The target was phosphoglycolate phosphatase from Spirochaetota.

Target sequence: MRIYRIPQKTRTIIFDIDGTLYTDKLYVFEQVDAQVRHFAHIRGISEQAARHMIAGYRKTWSASHGGKKISLGNTFAAFGIPIETSVKWREMLLAPEHYLHPDPLLQQTISTLKERFALICVTNNPVAAARRTLAAIGADTLLPDIIGLDTCGKSKPAKEVLELAAERTATPFSQCLSVGDRYDIDVALPLELGMGGIVVSGVEEVYQLPELLCPRHIAPGT

Starting nanobody (VHH), numbered sequentially along the chain: AVQLQASGGGFVQPGGSLRLSCAASGFTVSDYMFGWFRQAPGKEREFVSAILNDLTNTYYADSVKGRFTISRDNSKNTVYLQMNSLRAEDTATYYCARILEIELSGGRLSASAAVWGQGTQVTVSS

Computed backbone of the complex, before any changes:
């Protein structure tokens, strides 16, 4: 895990969901590919042709924008699919329960963190899709507060999403800690706004957060 | 201007002690993570110790664990490295730095730095 800043008095942890609270490469790939296959069906082209179109556009866009990444939704918009339409595809097409299983270690980790911190999820997925994902890993009742793509109409990174997270938890930015799997999406803007930031490589590093954030009572160097 | 001023180096015999200081100006020490690094002649600069901004998380290279202690005094805006039981292999130029990130992977620790202080020489010899 990469630690950029832990606020001196952390009150709220802002969690990303996908690639953070679970680690499943097949499901992460499927979330993109299911939408690309649906696009292929709508356009009457092969799935392989649709994959080349989408990957090609995203690569060209990244090269002309300083290596920045375009969202899949904005990519579809460039091909004439309204953002609101491709958002509905995620709700219709994604089935997290086919890939994900209840995670007792995550449930224990989240329960321990809830004793000291307010927890809120911020995701670029619709709230309904995110709640299904949390249910599939057994965490939906533990993490009821979700800010999704359809909450503000904004994707991460966006200041408005982080402002709403801080408002809902009644916590100033200086006491918020953002935890996610992608620096550019989950951590860079939080750090710029004065929040803390941790990048995790997967859920196994989330299990380590209680030890990191709930320090031992034995003082070092005494 | 953001500045780090390292001091407290010198000559010491094996088994001796030194305390290094790193005074910060232009920013508040408690808001950031700090580390000590060292560079022996003909070697790459290596990580020695780090302290997180929460005061409770400290990290050490295996070669110094149990002998060195990192600490800070927020009222003096200063970070310290207490070096005890010094050995000849501890001879190096020591640098303090404001840490950009700390990577914790499989029991291994590394850190990257954004702002460096000037080095202070530590020489351990009989």
């Amino acid at each position: 895990m990469r630690i950029y800043r832990i606020p001196q008095k952390t009150r709220t942890i802002i969690f990303d969901i996908d690639g953070t609270l679970y680690t499943d490469k097949l499901y992460v790939f499927e979330q993109v590919d299911a939408q690309v296959r649906h696009f292929a069906h709508i356009r009457g082209i092969s799935e392989q042709a649709a994959r080349h179109m989408i990957a090609g556009y995203r690569k060209t866009w990244s090269a002309s924008h300083g290596g920045k990444k375009i969202s899949l939704g904005n990519t579809f918009a460039a091909f004439g699919i309204p953002i609101e339409t491709s958002v509905k595809w995620r709700e219709m097409l994604l089935a997290p329960e086919h890939y994900l299983h209840p995670d007792p270690l995550l449930q224990q980790t989240i329960s321990t963190l809830k004793e000291r911190f307010a927890l809120i999820c911020v995701t670029n997925n619709p709230v309904a899709a995110a709640r299904r994902t949390l249910a599939a890993i057994g965490a939906d009742t533990l993490l009821p507060d979700i800010i999704g793509l359809d909450t503000c109409g904004k994707s991460k990174p966006a200041k408005e999403v982080l402002e709403l997270a801080a408002e809902r938890t009644a916590t100033p930015f200086s006491q918020c800690l953002s935890v996610g799997d992608r620096y550019d999406i989950d951590v860079a803007l939080p750090l710029e706004l004065g929040m803390g930031g941790i990048v995790v490589s997967g859920v196994e590093e989330v299990y380590q957060l209680p030890e990191l954030l709930c320090p031992r009572h034995i003082a070092p160097g005494t | 201007a953001v500045q780090l001023q390292a001091s407290g180096g010198g000559f010491v015999q094996p088994g001796g002690s030194l305390r290094l200081s790193c005074a910060a100006s232009g920013f508040t020490v408690s808001d950031y993570m700090f580390g000590w690094f060292r560079q022996a002649p003909g070697k790459e600069r290596e990580f020695v110790s780090a302290i997180l901004n929460d005061l409770t998380n400290t990290y050490y290279a295996d070669s110094v664990k149990g002998r060195f202690t990192i600490s800070r005094d927020n009222s003096k805006n200063t970070v310290y490295l207490q070096m005890n039981s010094l050995r000849a292999e501890d001879t190096a130029t020591y640098y303090c730095a404001r840490i950009l990130e700390i990577e914790l992977s499989g029991g291994r620790l590394s850190a990257s730095a954004a702002v460096w202080g000037q080095g202070t020489q530590v020489t351990v010899s009989s």

All structures and effects on binding described here were computed predictions, and none was measured.

## Candidate 1: position 102

The replacement was I to L at position 102, in the binder's CDR3, where I102 shared a backbone hydrogen bond with target I3. Predicted binding was improved, and this candidate became the parent sequence. L102 kept the same bond to the target's N-terminal strand, so the contacts did not explain the gain.

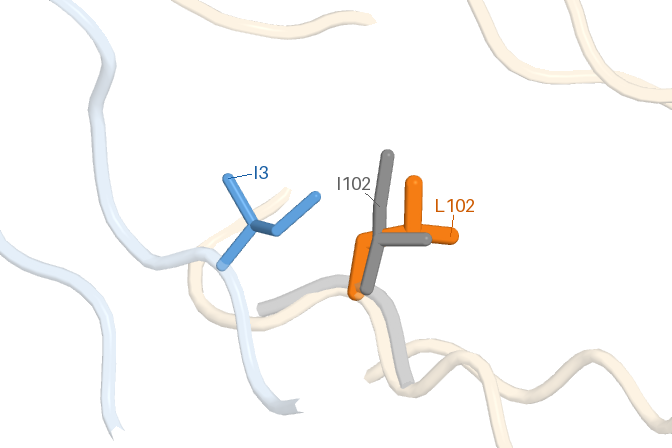
I to L at position 102 beside target I3, with the old side chain gray, the new one orange and the target blue. Here and below, any dashes link polar atoms that lie close in one sampled model; the text counts only contacts that most of the models share.

## Candidate 2: position 99

This candidate carried I to E at position 99, a CDR3 residue with no consistent target contact. It scored far below the parent sequence and was set aside. No reliable binding pose emerged. The cause may have been indirect, with a charge disturbing hydrophobic packing that supported the loop.

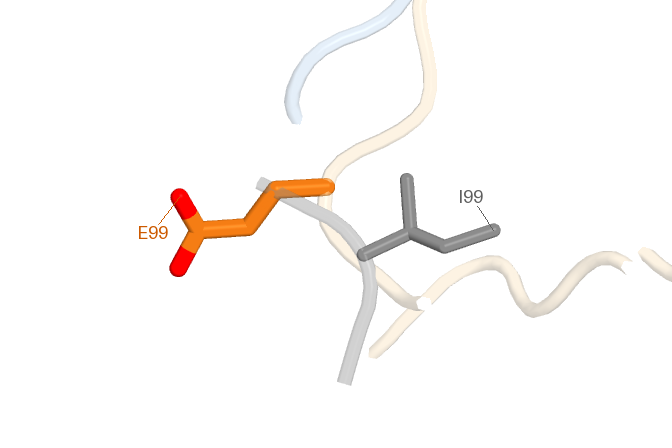
I to E at position 99, with no target residue near enough to be drawn.

## Candidate 3: positions 31 and 105

D to N at position 31 in CDR1 came together with S to F at position 105 in CDR3. D31 had only grazed target R5, as S105 had target M1. The pair was predicted to be strongly deleterious, and neither was kept. The nanobody could not be placed with confidence. Losing a negative charge near R5 or adding a bulky ring near M1 could each have been responsible.

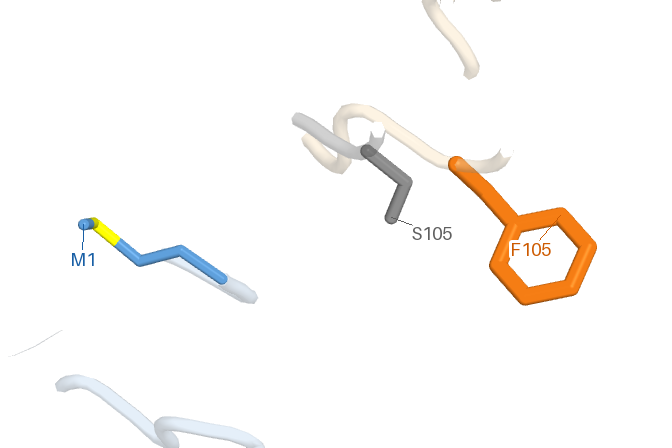
S to F at position 105 near target M1, overlaid on the parent's pose.

## Candidate 4: positions 57 and 101

The replacements were N to Y at position 57 in CDR2 and E to Q at position 101 in CDR3. N57 had hydrogen-bonded to the backbone of target L212, while E101 had rested against target R2 and Y4 and hydrogen-bonded to Y4. Predicted binding was greatly reduced, and the parent sequence stayed.

The modelled complex was too uncertain to assign contacts. Tyrosine may have crowded the helix at L212, and glutamine removed a charge complementary to R2, but the two effects could not be separated.

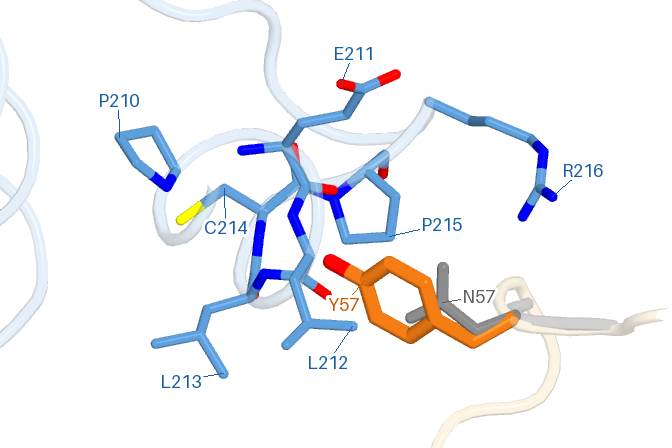
N to Y at position 57, overlaid on the parent's pose, with target residues P210 through R216.

## Candidate 5: position 58

T to E at position 58 changed a CDR2 residue that had no lasting contact with the target. The candidate scored below the parent sequence and was dropped. E58 made no lasting contact either, which left the loss without an explanation at the interface.

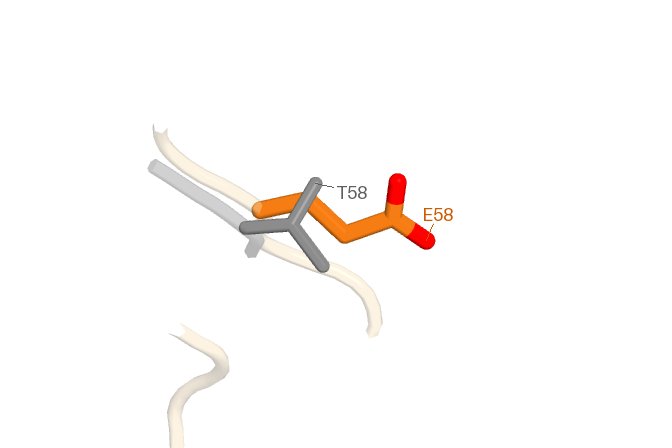
T to E at position 58, with no target residue within drawing distance.

## Candidate 6: position 53

In CDR2, N to M at position 53 replaced a residue that hydrogen-bonded to the backbone of target I6. Predicted binding was sharply reduced, so N53 was retained. No dependable pose was found. A short amide suits exposed backbone in a loop, and the longer, nonpolar methionine probably could not stand in for it.

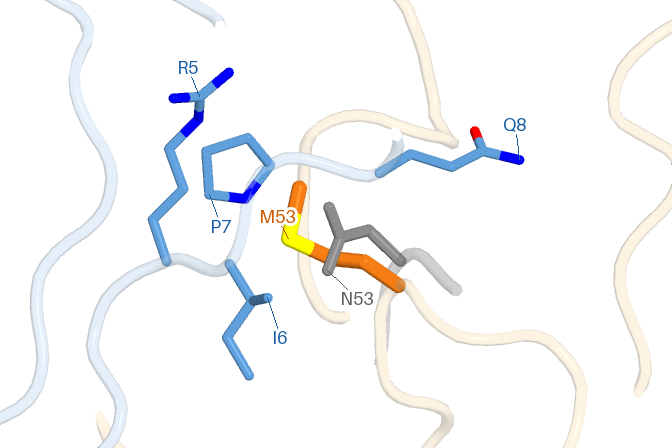
N to M at position 53, with target R5, I6, P7 and Q8.

## Candidate 7: position 100

The replacement was L to F at position 100 in CDR3, where leucine had only brushed target I3 and Y4. It was predicted to be beneficial and joined L102 in the parent sequence. F100 lay against target Y4 in the strand and Y183 in a helix. The larger, flat ring probably complemented this aromatic patch better than leucine had.

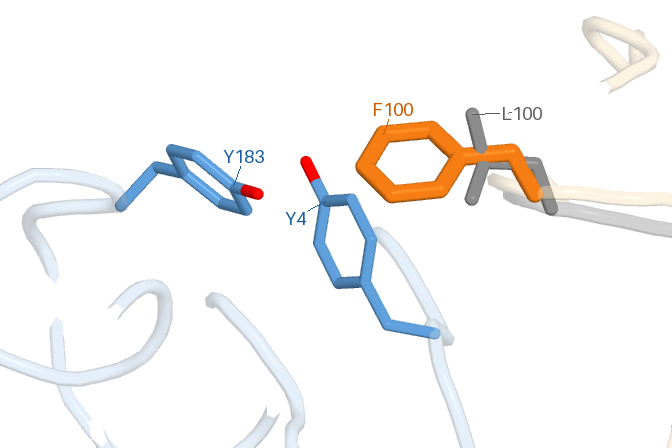
L to F at position 100, with target Y4 and Y183.

## Candidate 8: position 100

F to D at position 100 exchanged the ring that contacted target Y4 and Y183 for a short acid. This candidate scored far below the parent sequence, which kept F100. Its binding pose was unresolved. Aspartate offered little surface to the tyrosines, and partly burying its charge would likely have been costly.

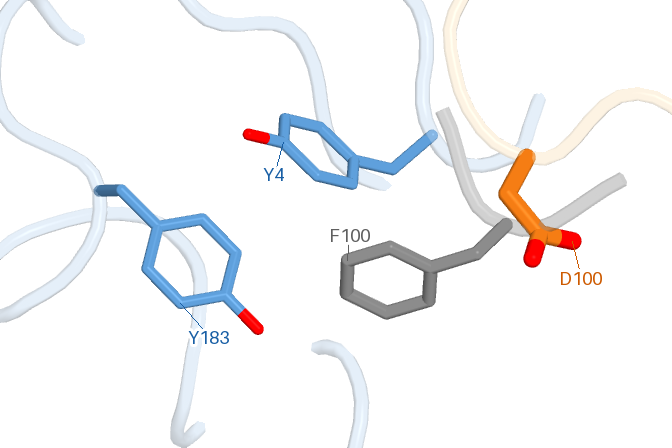
F to D at position 100, with target Y4 and Y183.

## Candidate 9: position 104

This candidate carried L to W at position 104 in CDR3. L104 had formed a backbone-to-backbone hydrogen bond with target M1 and leaned against target I3. The replacement was predicted to be highly deleterious and was not carried forward. No trustworthy pose remained. Tryptophan may have been too large for the space beside I3, pulling the paired backbones apart.

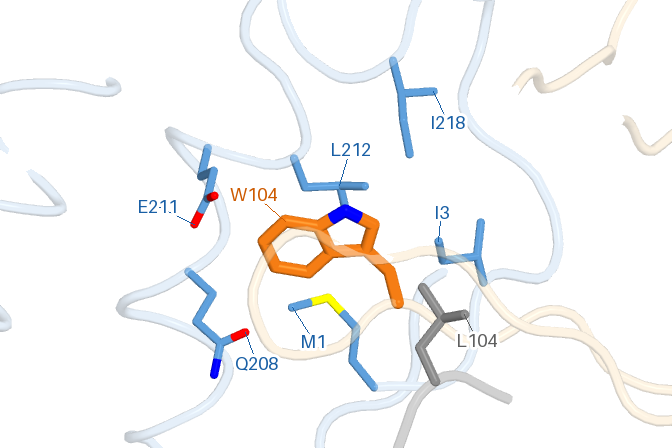
L to W at position 104, with target M1, I3, Q208, E211, L212 and I218.

## Candidate 10: position 33

M to F at position 33 altered a CDR1 residue nestled against target I3 and Y4. Predicted binding was greatly reduced, and M33 stayed. The nanobody's placement became uncertain. Both side chains are hydrophobic, so shape was the likelier problem: a rigid ring cannot bend to follow a surface as methionine can.

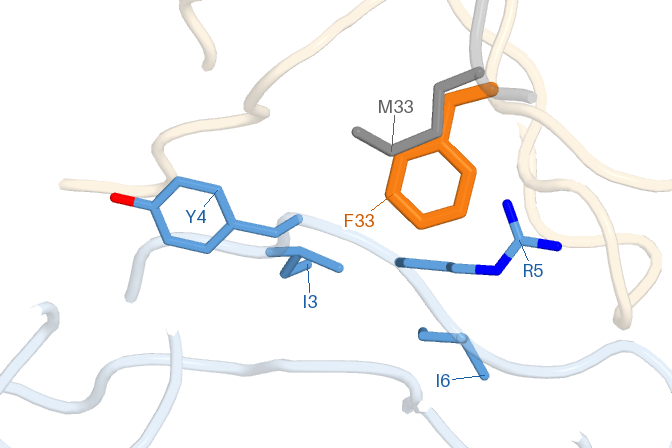
M to F at position 33, with target I3, Y4, R5 and I6.

## Candidate 11: position 33

M to Y at position 33 changed the same contact with target I3 and Y4. It too scored far below the parent sequence and was discarded. Again there was no reliable pose. The hydroxyl did not rescue the ring, which suggested that the site needed a slimmer, flexible side chain.

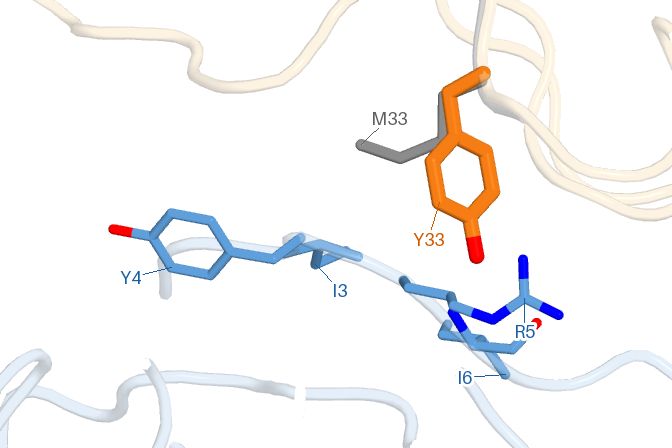
M to Y at position 33, overlaid on the parent's pose, with target I3 through I6.

## Candidate 12: positions 103 and 109

Two CDR3 replacements were combined, E to R at position 103 and L to V at position 109. E103 had lain against target R2, and L109 had no regular target contact. Predicted binding was improved, and both entered the parent sequence.

R103 still lay against R2, now bringing two positive charges close, while V109 made no regular contact. Elsewhere, binder L102 gained packing against target I3, and binder D31 lost a backbone hydrogen bond to target R5. A small shift in the loop may have outweighed the repulsion, but the contacts gave no clear explanation, and neither replacement could be credited alone.

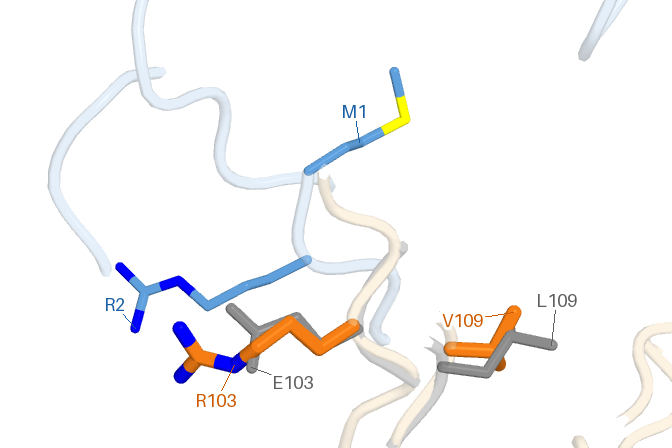
E to R at position 103 and L to V at position 109, with target M1 and R2.

## Candidate 13: position 100

F to Y at position 100 added a hydroxyl to the ring that sat against target Y4 and Y183. Predicted binding was essentially unchanged, and the parent sequence kept F100. Y100 made only glancing contact with target I3 and Y4. Meanwhile, binder L52 settled against I3, and the close approach of charges between binder R103 and target R2 disappeared. These shifts may have offset the looser packing of the ring.

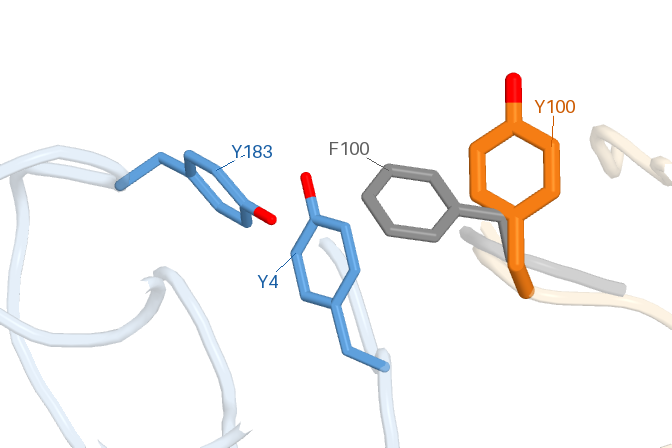
F to Y at position 100, with target Y4 and Y183.

## Candidate 14: positions 101 and 102

The replacements were E to W at position 101 and L to W at position 102. E101 had contacted target R2 and Y4, with a salt bridge to the first and a hydrogen bond to the second. L102 had engaged target I3 through packing and a backbone hydrogen bond. Together they were predicted to be strongly deleterious, and the parent sequence stood.

The complex could not be modelled with confidence. The loss of glutamate's polar contacts, crowding by two adjacent tryptophans, or both may have disrupted pairing with the strand.

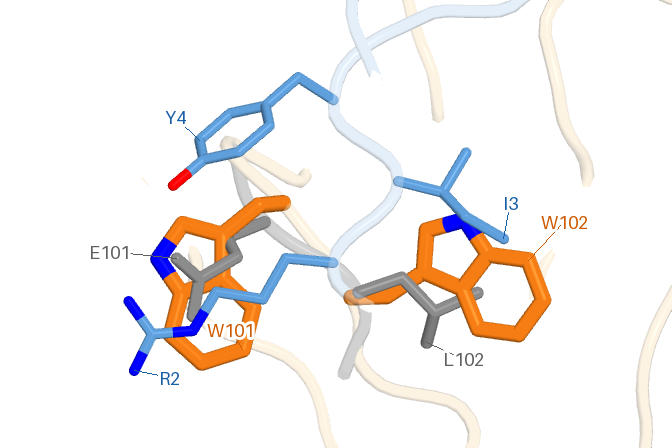
E to W at position 101 and L to W at position 102, with target R2, I3 and Y4.

## The overall design and the target's preferences

Candidate 12 ranked highest, with predicted binding greatly improved over the start. It differed from the start by F100, L102, R103 and V109, and its interface was modelled with confidence.

Final sequence: AVQLQASGGGFVQPGGSLRLSCAASGFTVSDYMFGWFRQAPGKEREFVSAILNDLTNTYYADSVKGRFTISRDNSKNTVYLQMNSLRAEDTATYYCARIFELRLSGGRVSASAAVWGQGTQVTVSS

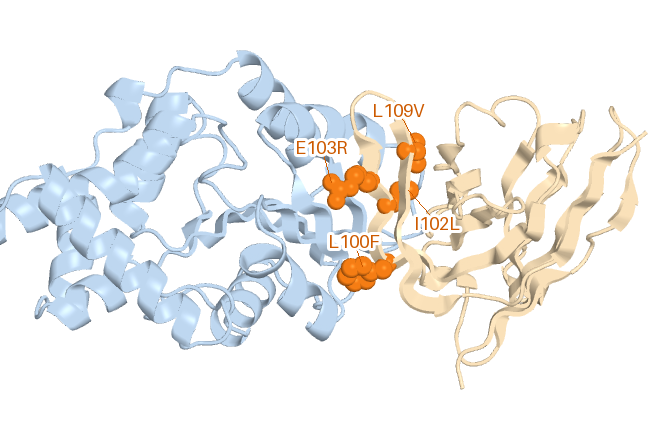
The whole final complex, with the target pale blue, the binder pale orange and the side chains that differ from the start as orange spheres.

The predictions favored a binder whose CDR3 ran along the target's N-terminal strand, with L102 and L104 pairing backbones with target I3 and M1, respectively, and both packing against I3. Binder position 100 did best with an aromatic ring: phenylalanine reached target Y4 and Y183, and tyrosine scored about as well. Flexible M33 suited target I3 and Y4, while small, polar N53 bonded to the backbone of target I6, and binder S30 added a backbone hydrogen bond with target Q8. E101 complemented target R2 and Y4, though it was never replaced alone. R103 and V109 were supported only as a pair.

The predictions disfavored aromatic rings at binder position 33, tryptophan at 104, methionine at 53, and acidic side chains at 99, 100 and, less severely, 58. The paired replacements tried at 31 and 105, 57 and 101, and 101 and 102 also scored poorly. Positions 58 and 99 showed that a residue without consistent target contact could still matter to predicted binding.